The starting design was a 120-residue nanobody (VHH) modelled against a DUF4440 domain-containing protein from Colwelliaceae, where it lay across a helix and several neighbouring strands.

Target sequence: MNNAIDDNKSTPQQEILSLLIRWQEGVSAGNVDKICSLYAHDAALWGTFTTKQRITNPAIRTYFEELLTHQACSVHIIENYLRYFDNTAVCSGLYTFLLKDGDNEKSVAARFSITLHCRNGEWLIVEHHSSKC

Starting nanobody: QVQLVETGGGLVQAGGSLRLSCAASGNISNLLTMGWFRQAPGKQRELVAAIFRNGMALYADSVKGRFTISRDNTKGSVYLQMNSLKPEDTAVYYCAAFFRESLSYFKRYWGRGTQVTVSS

Predicted starting complex, target first:
Amino acid sequence: MNNAIDDNKSTPQQEILSLLIRWQEGVSAGNVDKICSLYAHDAALWGTFTTKQRITNPAIRTYFEELLTHQACSVHIIENYLRYFDNTAVCSGLYTFLLKDGDNEKSVAARFSITLHCRNGEWLIVEHHSSKC
Amino acid sequence: QVQLVETGGGLVQAGGSLRLSCAASGNISNLLTMGWFRQAPGKQRELVAAIFRNGMALYADSVKGRFTISRDNTKGSVYLQMNSLKPEDTAVYYCAAFFRESLSYFKRYWGRGTQVTVSS
């Protein structure tokens, strides 16, 4: 059976890539509400700039508030490798944070692994690990 | 060092199409992600689309389905096919490229920008 792509229906890859860009733009805009909406209520985060795991939405919100209140930054995905396992996906790769330093930009490169779960037709981040390079 | 040169901007009526091109000069062996950003008057520069070296692409929600990004890794070039253009797409479009400068450091280069104007 040949598969035809339905132009009116997003694929899981398209949905997850759209989620990743919303995460990137949320961080870059300092929009904590937007960022947190991408994480499941029971998600865990090992953020790039802390040694403390953040479990559940309140802890994840606090992490991003602390990060983004005092430092203008943007984040840019450099590489990504996406795999699907039924209703679960794993996206790993590289991104860099670009921090303002006067008129210059400072790069903080990090390796990431993000696990996503499809719940009621919606992909959400359930695990996010990020380590400085 | 590295220079990015955009071409293909211009004036087009709503519903029309434009194709932007950007070429990186110099040594491109460490060239990674390329993309397009845009900035309308009084607004912040925003991502339009990005394409990884492996060909996978990211699109802003506002352009998904209308714009297509592609790249030629051999030439260090990136392209943006913009279809079904709307007046709200009016902006200066900037090419961007990320290079690996060291094992743990990336540098983003910007082009000078090309104006796209969509009239109603």
């Amino acid at each position: 059976m040949n598969n035809a792509i339905d132009d009116n229906k997003s694929t899981p890859q398209q949905e997850i890539l759209s989620l990743l860009i919303r995460w990137q733009e949320g961080v870059s805009a300092g929009n904590v509400d937007k960022i947190c909406s991408l994480y499941a209520h029971d998600a865990a985060l090992w953020g790039t700039f802390t040694t403390k795991q953040r479990i559940t939405n309140p802890a994840i919100r606090t992490y991003f508030e602390e990060l983004l209140t005092h430092q203008a930054c943007s984040v840019h995905i450099i590489e990504n490798y996406l795999r699907y396992f039924d209703n679960t996906a794993v996206c790993s790769g590289l991104y860099t944070f670009l921090l303002k330093d006067g008129d210059n930009e400072k790069s903080v490169a990090a390796r990431f692994s993000i696990t996503l779960h499809c719940r009621n037709g919606e992909w959400l981040i359930v695990e996010h690990h990020s380590s400085k390079c | 060092q590295v220079q990015l040169v955009e071409t293909g901007g211009g004036l087009v009526q709503a519903g029309g199409s434009l194709r932007l091109s950007c070429a990186a000069s110099g040594n491109i062996s460490n060239l990674l992600t390329m993309g397009w950003f845009r900035q309308a008057p009084g607004k912040q520069r925003e991502l339009v689309a990005a394409i990884f070296r492996n060909g996978m692409a990211l699109y802003a929600d506002s352009v998904k389905g209308r714009f297509t990004i592609s790249r030629d890794n051999t030439k260090g070039s990136v392209y943006l096919q913009m279809n079904s253009l709307k007046p709200e797409d009016t902006a200066v479009y900037y090419c961007a490229a990320f290079f690996r400068e060291s094992l743990s450091y990336f540098k983003r280069y910007w082009g000078r920008g090309t104006q796209v104007t969509v009239s109603s």

Residues are numbered sequentially along each chain, without an antibody numbering scheme. All structures were computer models, and the effects on binding were predicted from them rather than measured.

On the strands, the binder's Leu32, Thr33, Phe52, Phe98 and Phe106 gathered around target Ile78, while its Phe37, Phe98 and Arg108 met target His76. On the helix, binder Leu47, Met56 and Leu58 together covered target Leu17 and Ile21, and binder Asp61 formed a salt bridge with target Arg22. Each mutant was built on and compared with the best design so far, termed the baseline.

R108E, in CDR3 of the binder, was predicted to disfavor binding. Arg108 had hydrogen-bonded to target His76, rested against Leu98 and formed a salt bridge with Glu105. Glutamate only grazed His76, and binder Phe98 and Tyr105 also lost contacts. A shorter, negative side chain probably suited this site beside an acidic target residue poorly.

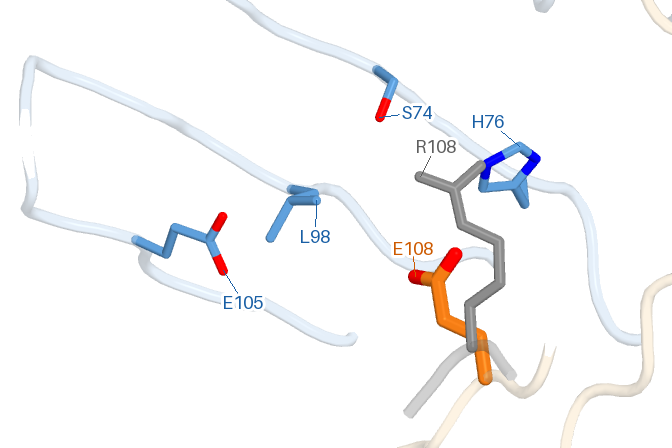
R108E near target His76, Leu98 and Glu105, with the old side chain in gray, the new one in orange and target residues in blue. Throughout, dashed lines are the polar contacts of just the one model drawn; the text follows the consensus of the predictions, so the two can differ.

The R108H mutant, set against the baseline, was a weaker predicted binder. Histidine still lay against target Leu98 but made neither polar contact with His76 or Glu105, and binder Tyr105 and Phe106 lost their hydrogen bonds. Avoiding a negative charge was apparently not enough, and the starting design was retained.

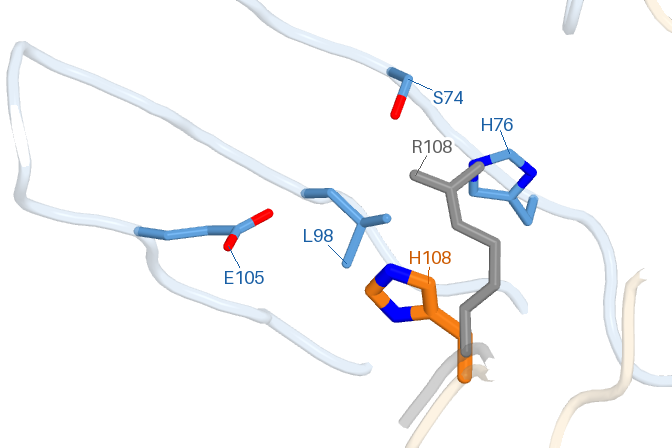
R108H beside target His76, Leu98 and Glu105.

With L32I+F106I, the computed affinity rose, and this mutant became the baseline. In CDR1, Ile32 touched target Ile78 as leucine had. In CDR3, Ile106 kept the phenylalanine's contacts with target Ile78, Thr96 and Ala109 and its backbone hydrogen bond to Ser107, and also reached Leu94. Binder Ser104 exchanged its contact with target Cys133 for a backbone hydrogen bond to Ala109. The compact, branched side chain may have let CDR3 settle against the strands, although neither mutation was tested alone.

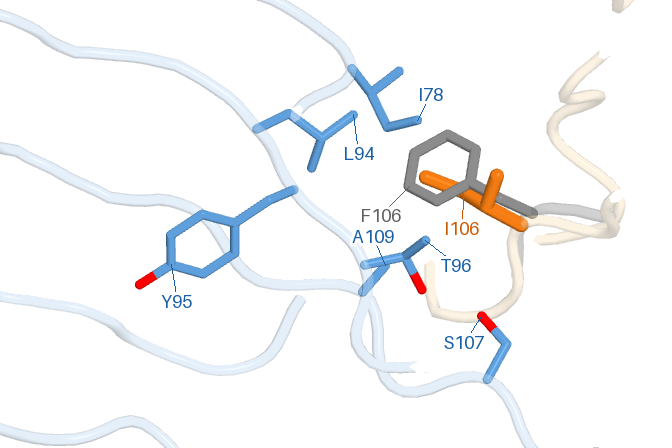
F106I among target Ile78, Leu94, Thr96, Ser107 and Ala109.

T33I+F98L+I106P made predicted binding much weaker, and the binder could not be placed reliably. All three original residues had touched target Ile78. Isoleucine lacks the hydroxyl with which Thr33 could bond to the target backbone, leucine offers less surface than phenylalanine, and proline constrains the backbone and removes its amide hydrogen. Any of these could have contributed.

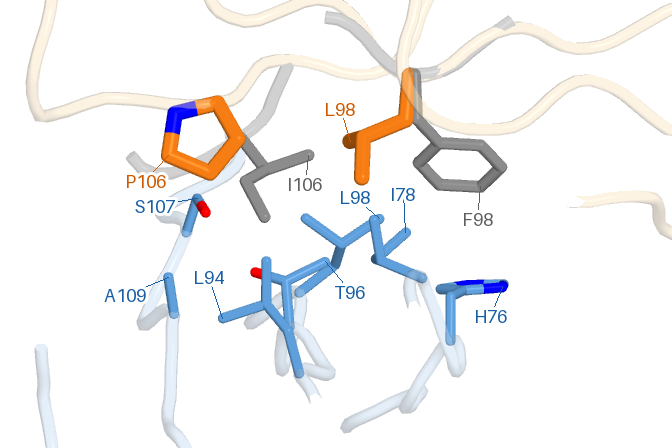
I106P and F98L, overlaid on the earlier pose, near target His76, Ile78, Thr96 and Ser107.

F98I+Y105T appeared to hurt modelled binding severely. Phe98 had covered target His76 and Ile78, while Tyr105 had lain against target Ser107 and bonded to the backbone of Glu105. Both aromatic rings gave way to smaller, branched side chains, but no dependable complex emerged to show which loss mattered.

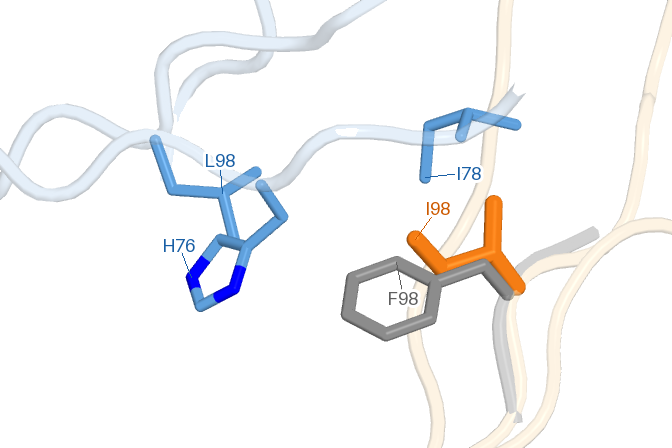
F98I, overlaid on the earlier pose, with target His76, Ile78 and Leu98.

When T33K+R108Q was introduced into the baseline, predicted binding declined sharply, leaving the binder's position uncertain. A long, charged lysine may have fitted badly where threonine had met target Ile78, and neutral glutamine could not reproduce the salt bridge to target Glu105.

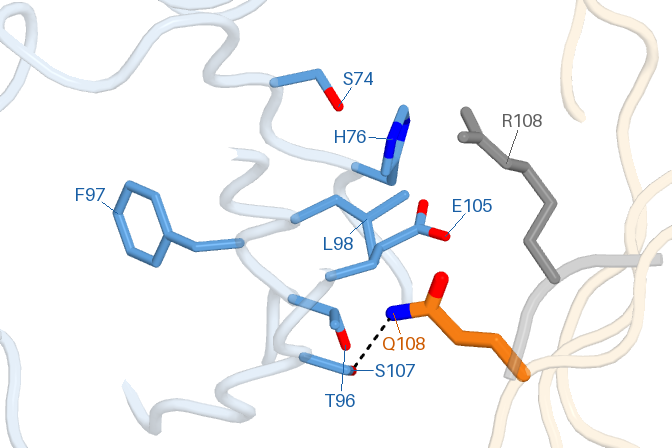
R108Q with target His76, Thr96, Leu98 and Glu105.

F98W+L103V+R108K strongly disfavored binding in the model. Trp98 still covered target His76 and Ile78, and binder position 103 remained peripheral. Lys108, however, merely brushed His76 and lost arginine's contacts with target Leu98 and Glu105, while the backbone bond from binder Ser104 to target Ala109 disappeared. Positive charge alone thus seemed insufficient at 108, though the other mutations may have shared the blame.

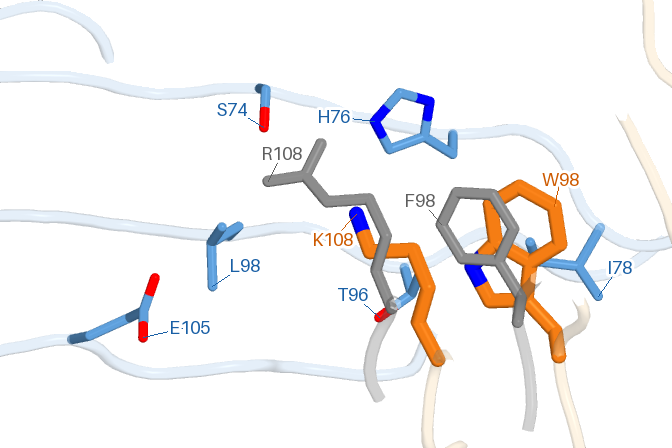
F98W and R108K near target His76, Ile78, Leu98 and Glu105.

The M56Q+L103M+Y105H mutant was a stronger predicted binder than the baseline and replaced it. In CDR2, Gln56 preserved methionine's packing against target Leu17 and Asn80 and added a hydrogen bond to Asn80, as an amide of similar length can. Met103 rested on target Cys133, which leucine had only skimmed. His105 stayed against target Ser107 but gave up tyrosine's bond to the Glu105 backbone. The new hydrogen bond was a plausible source of the gain, but its effect was not isolated.

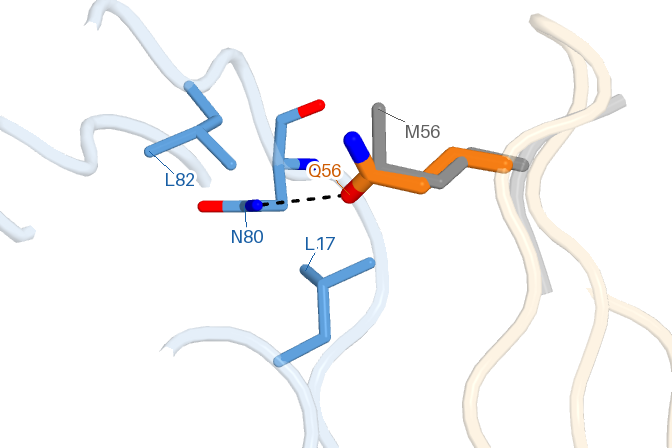
M56Q beside target Leu17, Asn80 and Leu82.

With F52E+R100E+S104F, the expected affinity fell steeply, and no trustworthy arrangement was obtained. Phe52 had stretched along target residues Ile77 to Asn80, so glutamate there may have placed a charge against a partly nonpolar surface. Arg100 had scarcely met target Leu94, and Ser104 had bonded through its backbone, so the roles of those mutations were harder to infer.

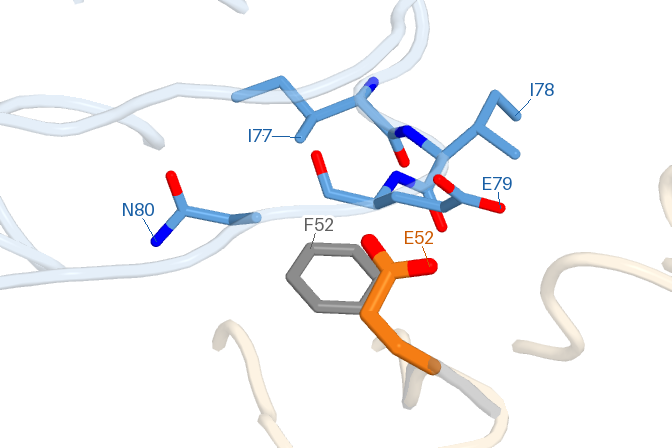
F52E, overlaid on the earlier pose, along target Ile77 to Asn80.

L58Y+F98V made computed binding far weaker and shifted the binder on the target. Leu58 had bridged target Leu17 and Ile21 in the helix and Ile77 in the strand, whereas the larger tyrosine met only Ser18 and Ile21. Val98 kept target His76 but lost Ile78, and binder Thr33 and Phe37 lost their hold on that strand. Contacts gained elsewhere evidently did not compensate.

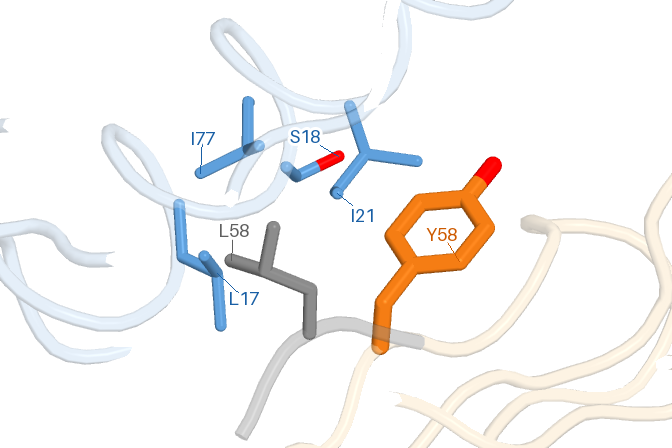
L58Y among target Leu17, Ser18, Ile21 and Ile77.

R53D+R108D seemed, by prediction, to hurt binding badly. Binder position 53 had no consistent target partner before or after. Asp108 had none either, whereas arginine had engaged target His76 and Leu98. Binder Arg100 gained a salt bridge with target Glu79, but binder Glu46 came near the like-charged target Glu25, and the backbone bond to target Ala109 was lost. The added negative charge was probably unwelcome on a surface bearing several glutamates.

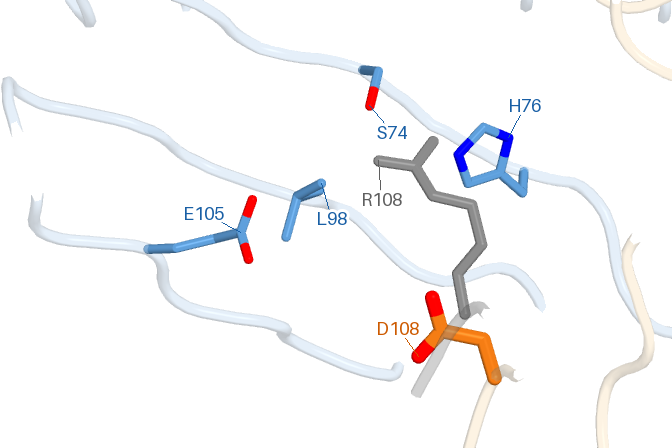
R108D with target Ser74, His76, Leu98 and Glu105.

When F52W was introduced into the baseline, modelled binding declined. Tryptophan retained the contacts along target Ile77 to Asn80, reached Leu17 and hydrogen-bonded to the Ile77 backbone. Its neighbours fared less well, as binder Gln56 lost its bond to target Asn80 and binder Leu58 parted from target Ile77. The larger ring may have crowded them, costing more than it added.

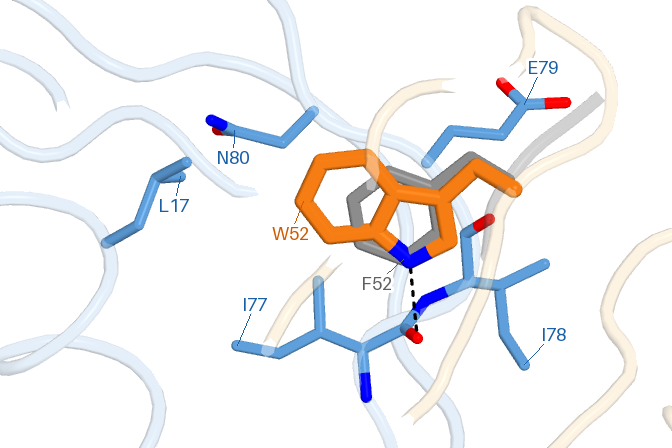
F52W against target Leu17 and Ile77 to Asn80.

R108Y was computed to disfavor binding. Tyrosine kept the contact with target Leu98 and hydrogen-bonded to Glu105, but did not replace arginine's bond to His76. Although binder Arg53 gained a salt bridge with target Glu79, the backbone bonds from CDR3 to target Ser107 and Ala109 were lost. Arginine may therefore have helped to hold the whole loop in place.

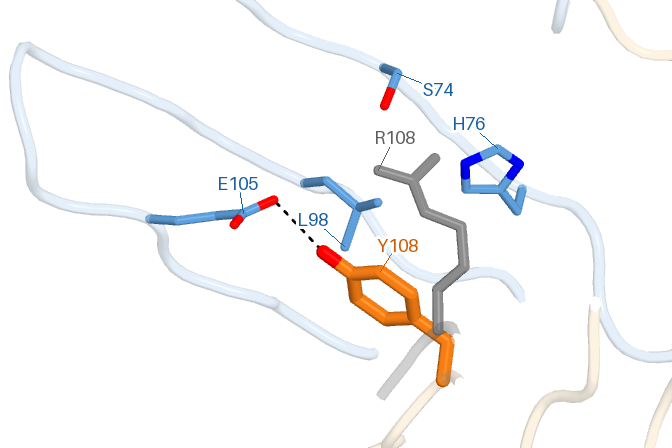
R108Y near target His76, Leu98 and Glu105.

The F52L mutant, compared with the baseline, was a stronger predicted binder and was carried forward. Leucine spanned the same stretch as phenylalanine, target Ile77 to Asn80. Binder Thr33 traded its packing against target Ile78 for a hydrogen bond to the Ile77 backbone, and binder Asp61 packed against target Arg22, while binder Ile106 drew away from target Leu94 and Ala109. These mixed changes did not clearly explain the gain, but together with F52W the result suggested that less bulk fitted better here.

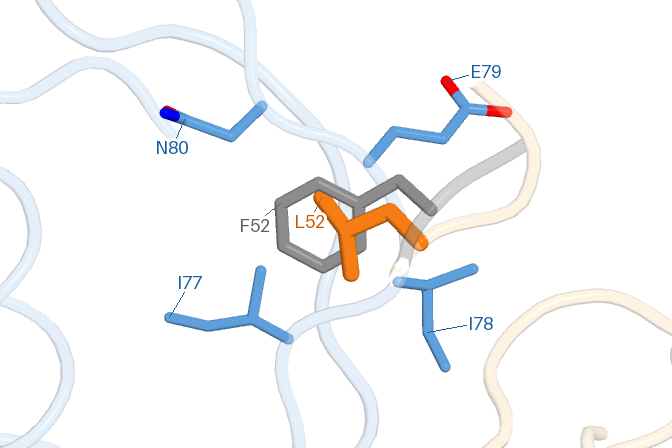
F52L along target Ile77, Ile78, Glu79 and Asn80.

With L52A+L58R+I106L, the predicted affinity dropped greatly, and the models gave no reliable placement. Alanine removed most of the side chain lying along target Ile77 to Asn80, arginine brought charge to the nonpolar patch of target Leu17, Ile21 and Ile77, and leucine altered the branching next to target Ile78 and Thr96. Their individual costs could not be separated.

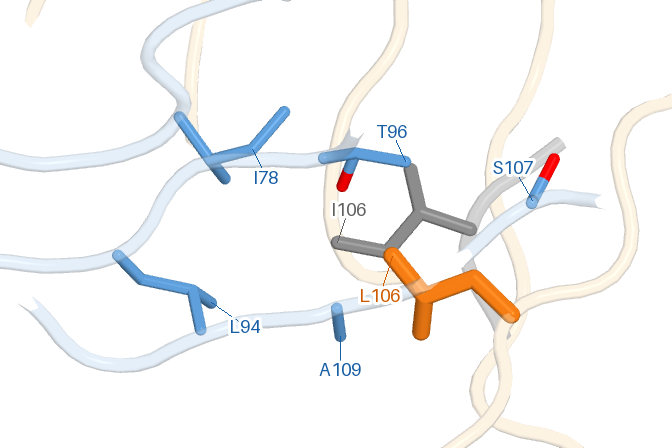
I106L among target Ile78, Leu94, Thr96, Ser107 and Ala109.

L52H+N54V+F98K made expected binding much weaker, again with no credible complex. Asn54 had only glanced against target Asn80, but Leu52 and Phe98 had both flanked target Ile78. Placing polar or charged groups around that hydrophobic residue was the likelier cause.

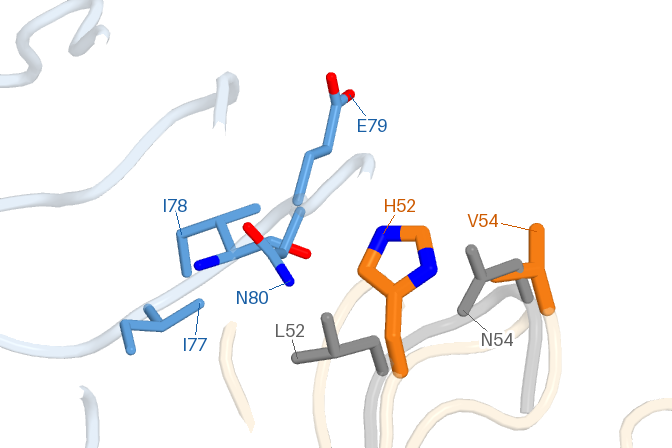
L52H and N54V, overlaid on the earlier pose, beside target Ile77 to Asn80.

Y59G+F98Y+S104E appeared to impair computed binding. Tyr98 kept the packing against target His76 and Ile78 and added a hydrogen bond to His76, Glu104 preserved the backbone bond to target Ala109, and binder His105 gained bonds to target Ser107. Position 59 remained marginal to target Ile21, while binder Lys64 lost its bond to target Ser18. The contacts accounted poorly for the decline, although glycine might have loosened CDR2.

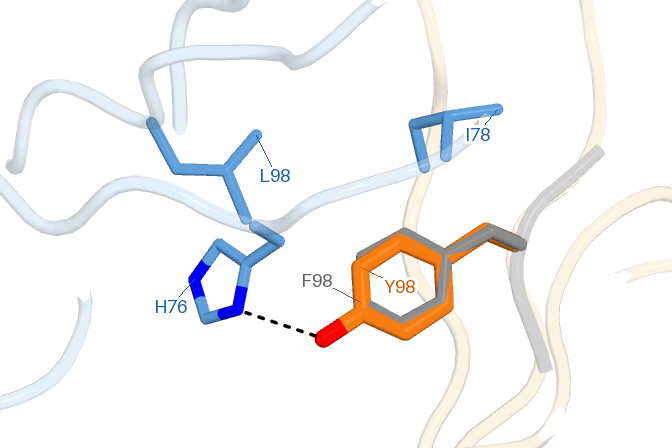
F98Y with target His76, Ile78 and Leu98.

When N54G+F98M was introduced into the baseline, predicted binding deteriorated greatly, and the binder's orientation was unresolved. Flexible methionine may have been a poor substitute for the flat ring against target His76 and Ile78. Glycine could also have altered the CDR2 loop, even though Asn54 had made little contact.

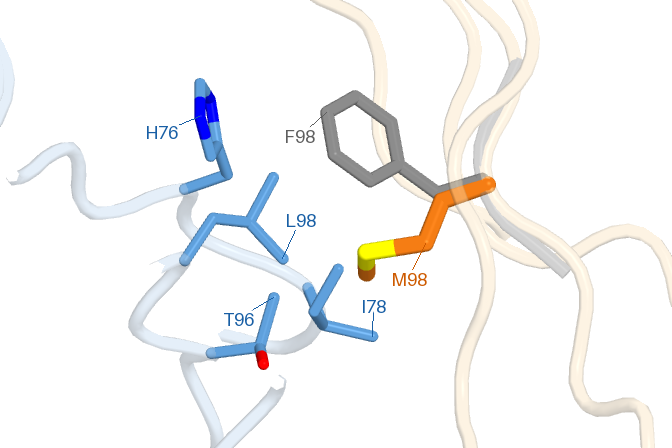
F98M, overlaid on the earlier pose, near target His76, Ile78, Thr96 and Leu98.

The best design overall was L32I+F52L+M56Q+L103M+Y105H+F106I. Its interface was modelled with confidence, and it was predicted to bind far better than the starting nanobody.

Final sequence: QVQLVETGGGLVQAGGSLRLSCAASGNISNLITMGWFRQAPGKQRELVAAILRNGQALYADSVKGRFTISRDNTKGSVYLQMNSLKPEDTAVYYCAAFFRESMSHIKRYWGRGTQVTVSS

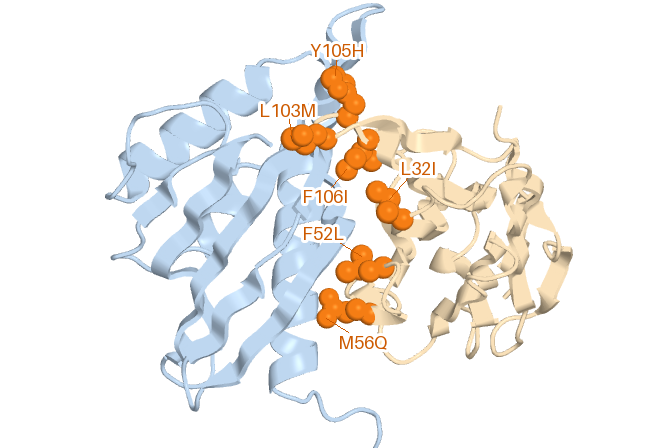
The final complex, with the target in pale blue, the binder in pale orange and side chains that differ from the start as orange spheres.

Taken together, the predictions favored a binder that surrounded target Ile78 with hydrophobic side chains, namely Ile32, Leu52, Phe98 and Ile106, with binder Phe37 against the nearby His76. At binder position 52, leucine was preferred to phenylalanine, and phenylalanine to tryptophan. Every mutant that replaced Phe98 fared worse, although each carried other mutations. On the helix, the favored design kept binder Leu47 and Leu58 against target Ile21, with binder Asp61 and Lys64 meeting target Arg22 and Ser18, respectively.

Among polar residues, the clearest predicted preference was for arginine at binder position 108, where it could reach target His76, Leu98 and Glu105 together. The favored interface also included hydrogen bonds from binder Thr33 to the target backbone at Ile77 and Ile78, from binder Gln56 to target Asn80, and from the CDR3 backbone to target Ser107 and Ala109. The predictions argued against replacing Arg108 or enlarging residue 52 and, less directly, against proline at 106 or charged side chains at 33, 52, 58 and 98. They also cautioned against gaining a contact at one position at the expense of those made by its neighbours.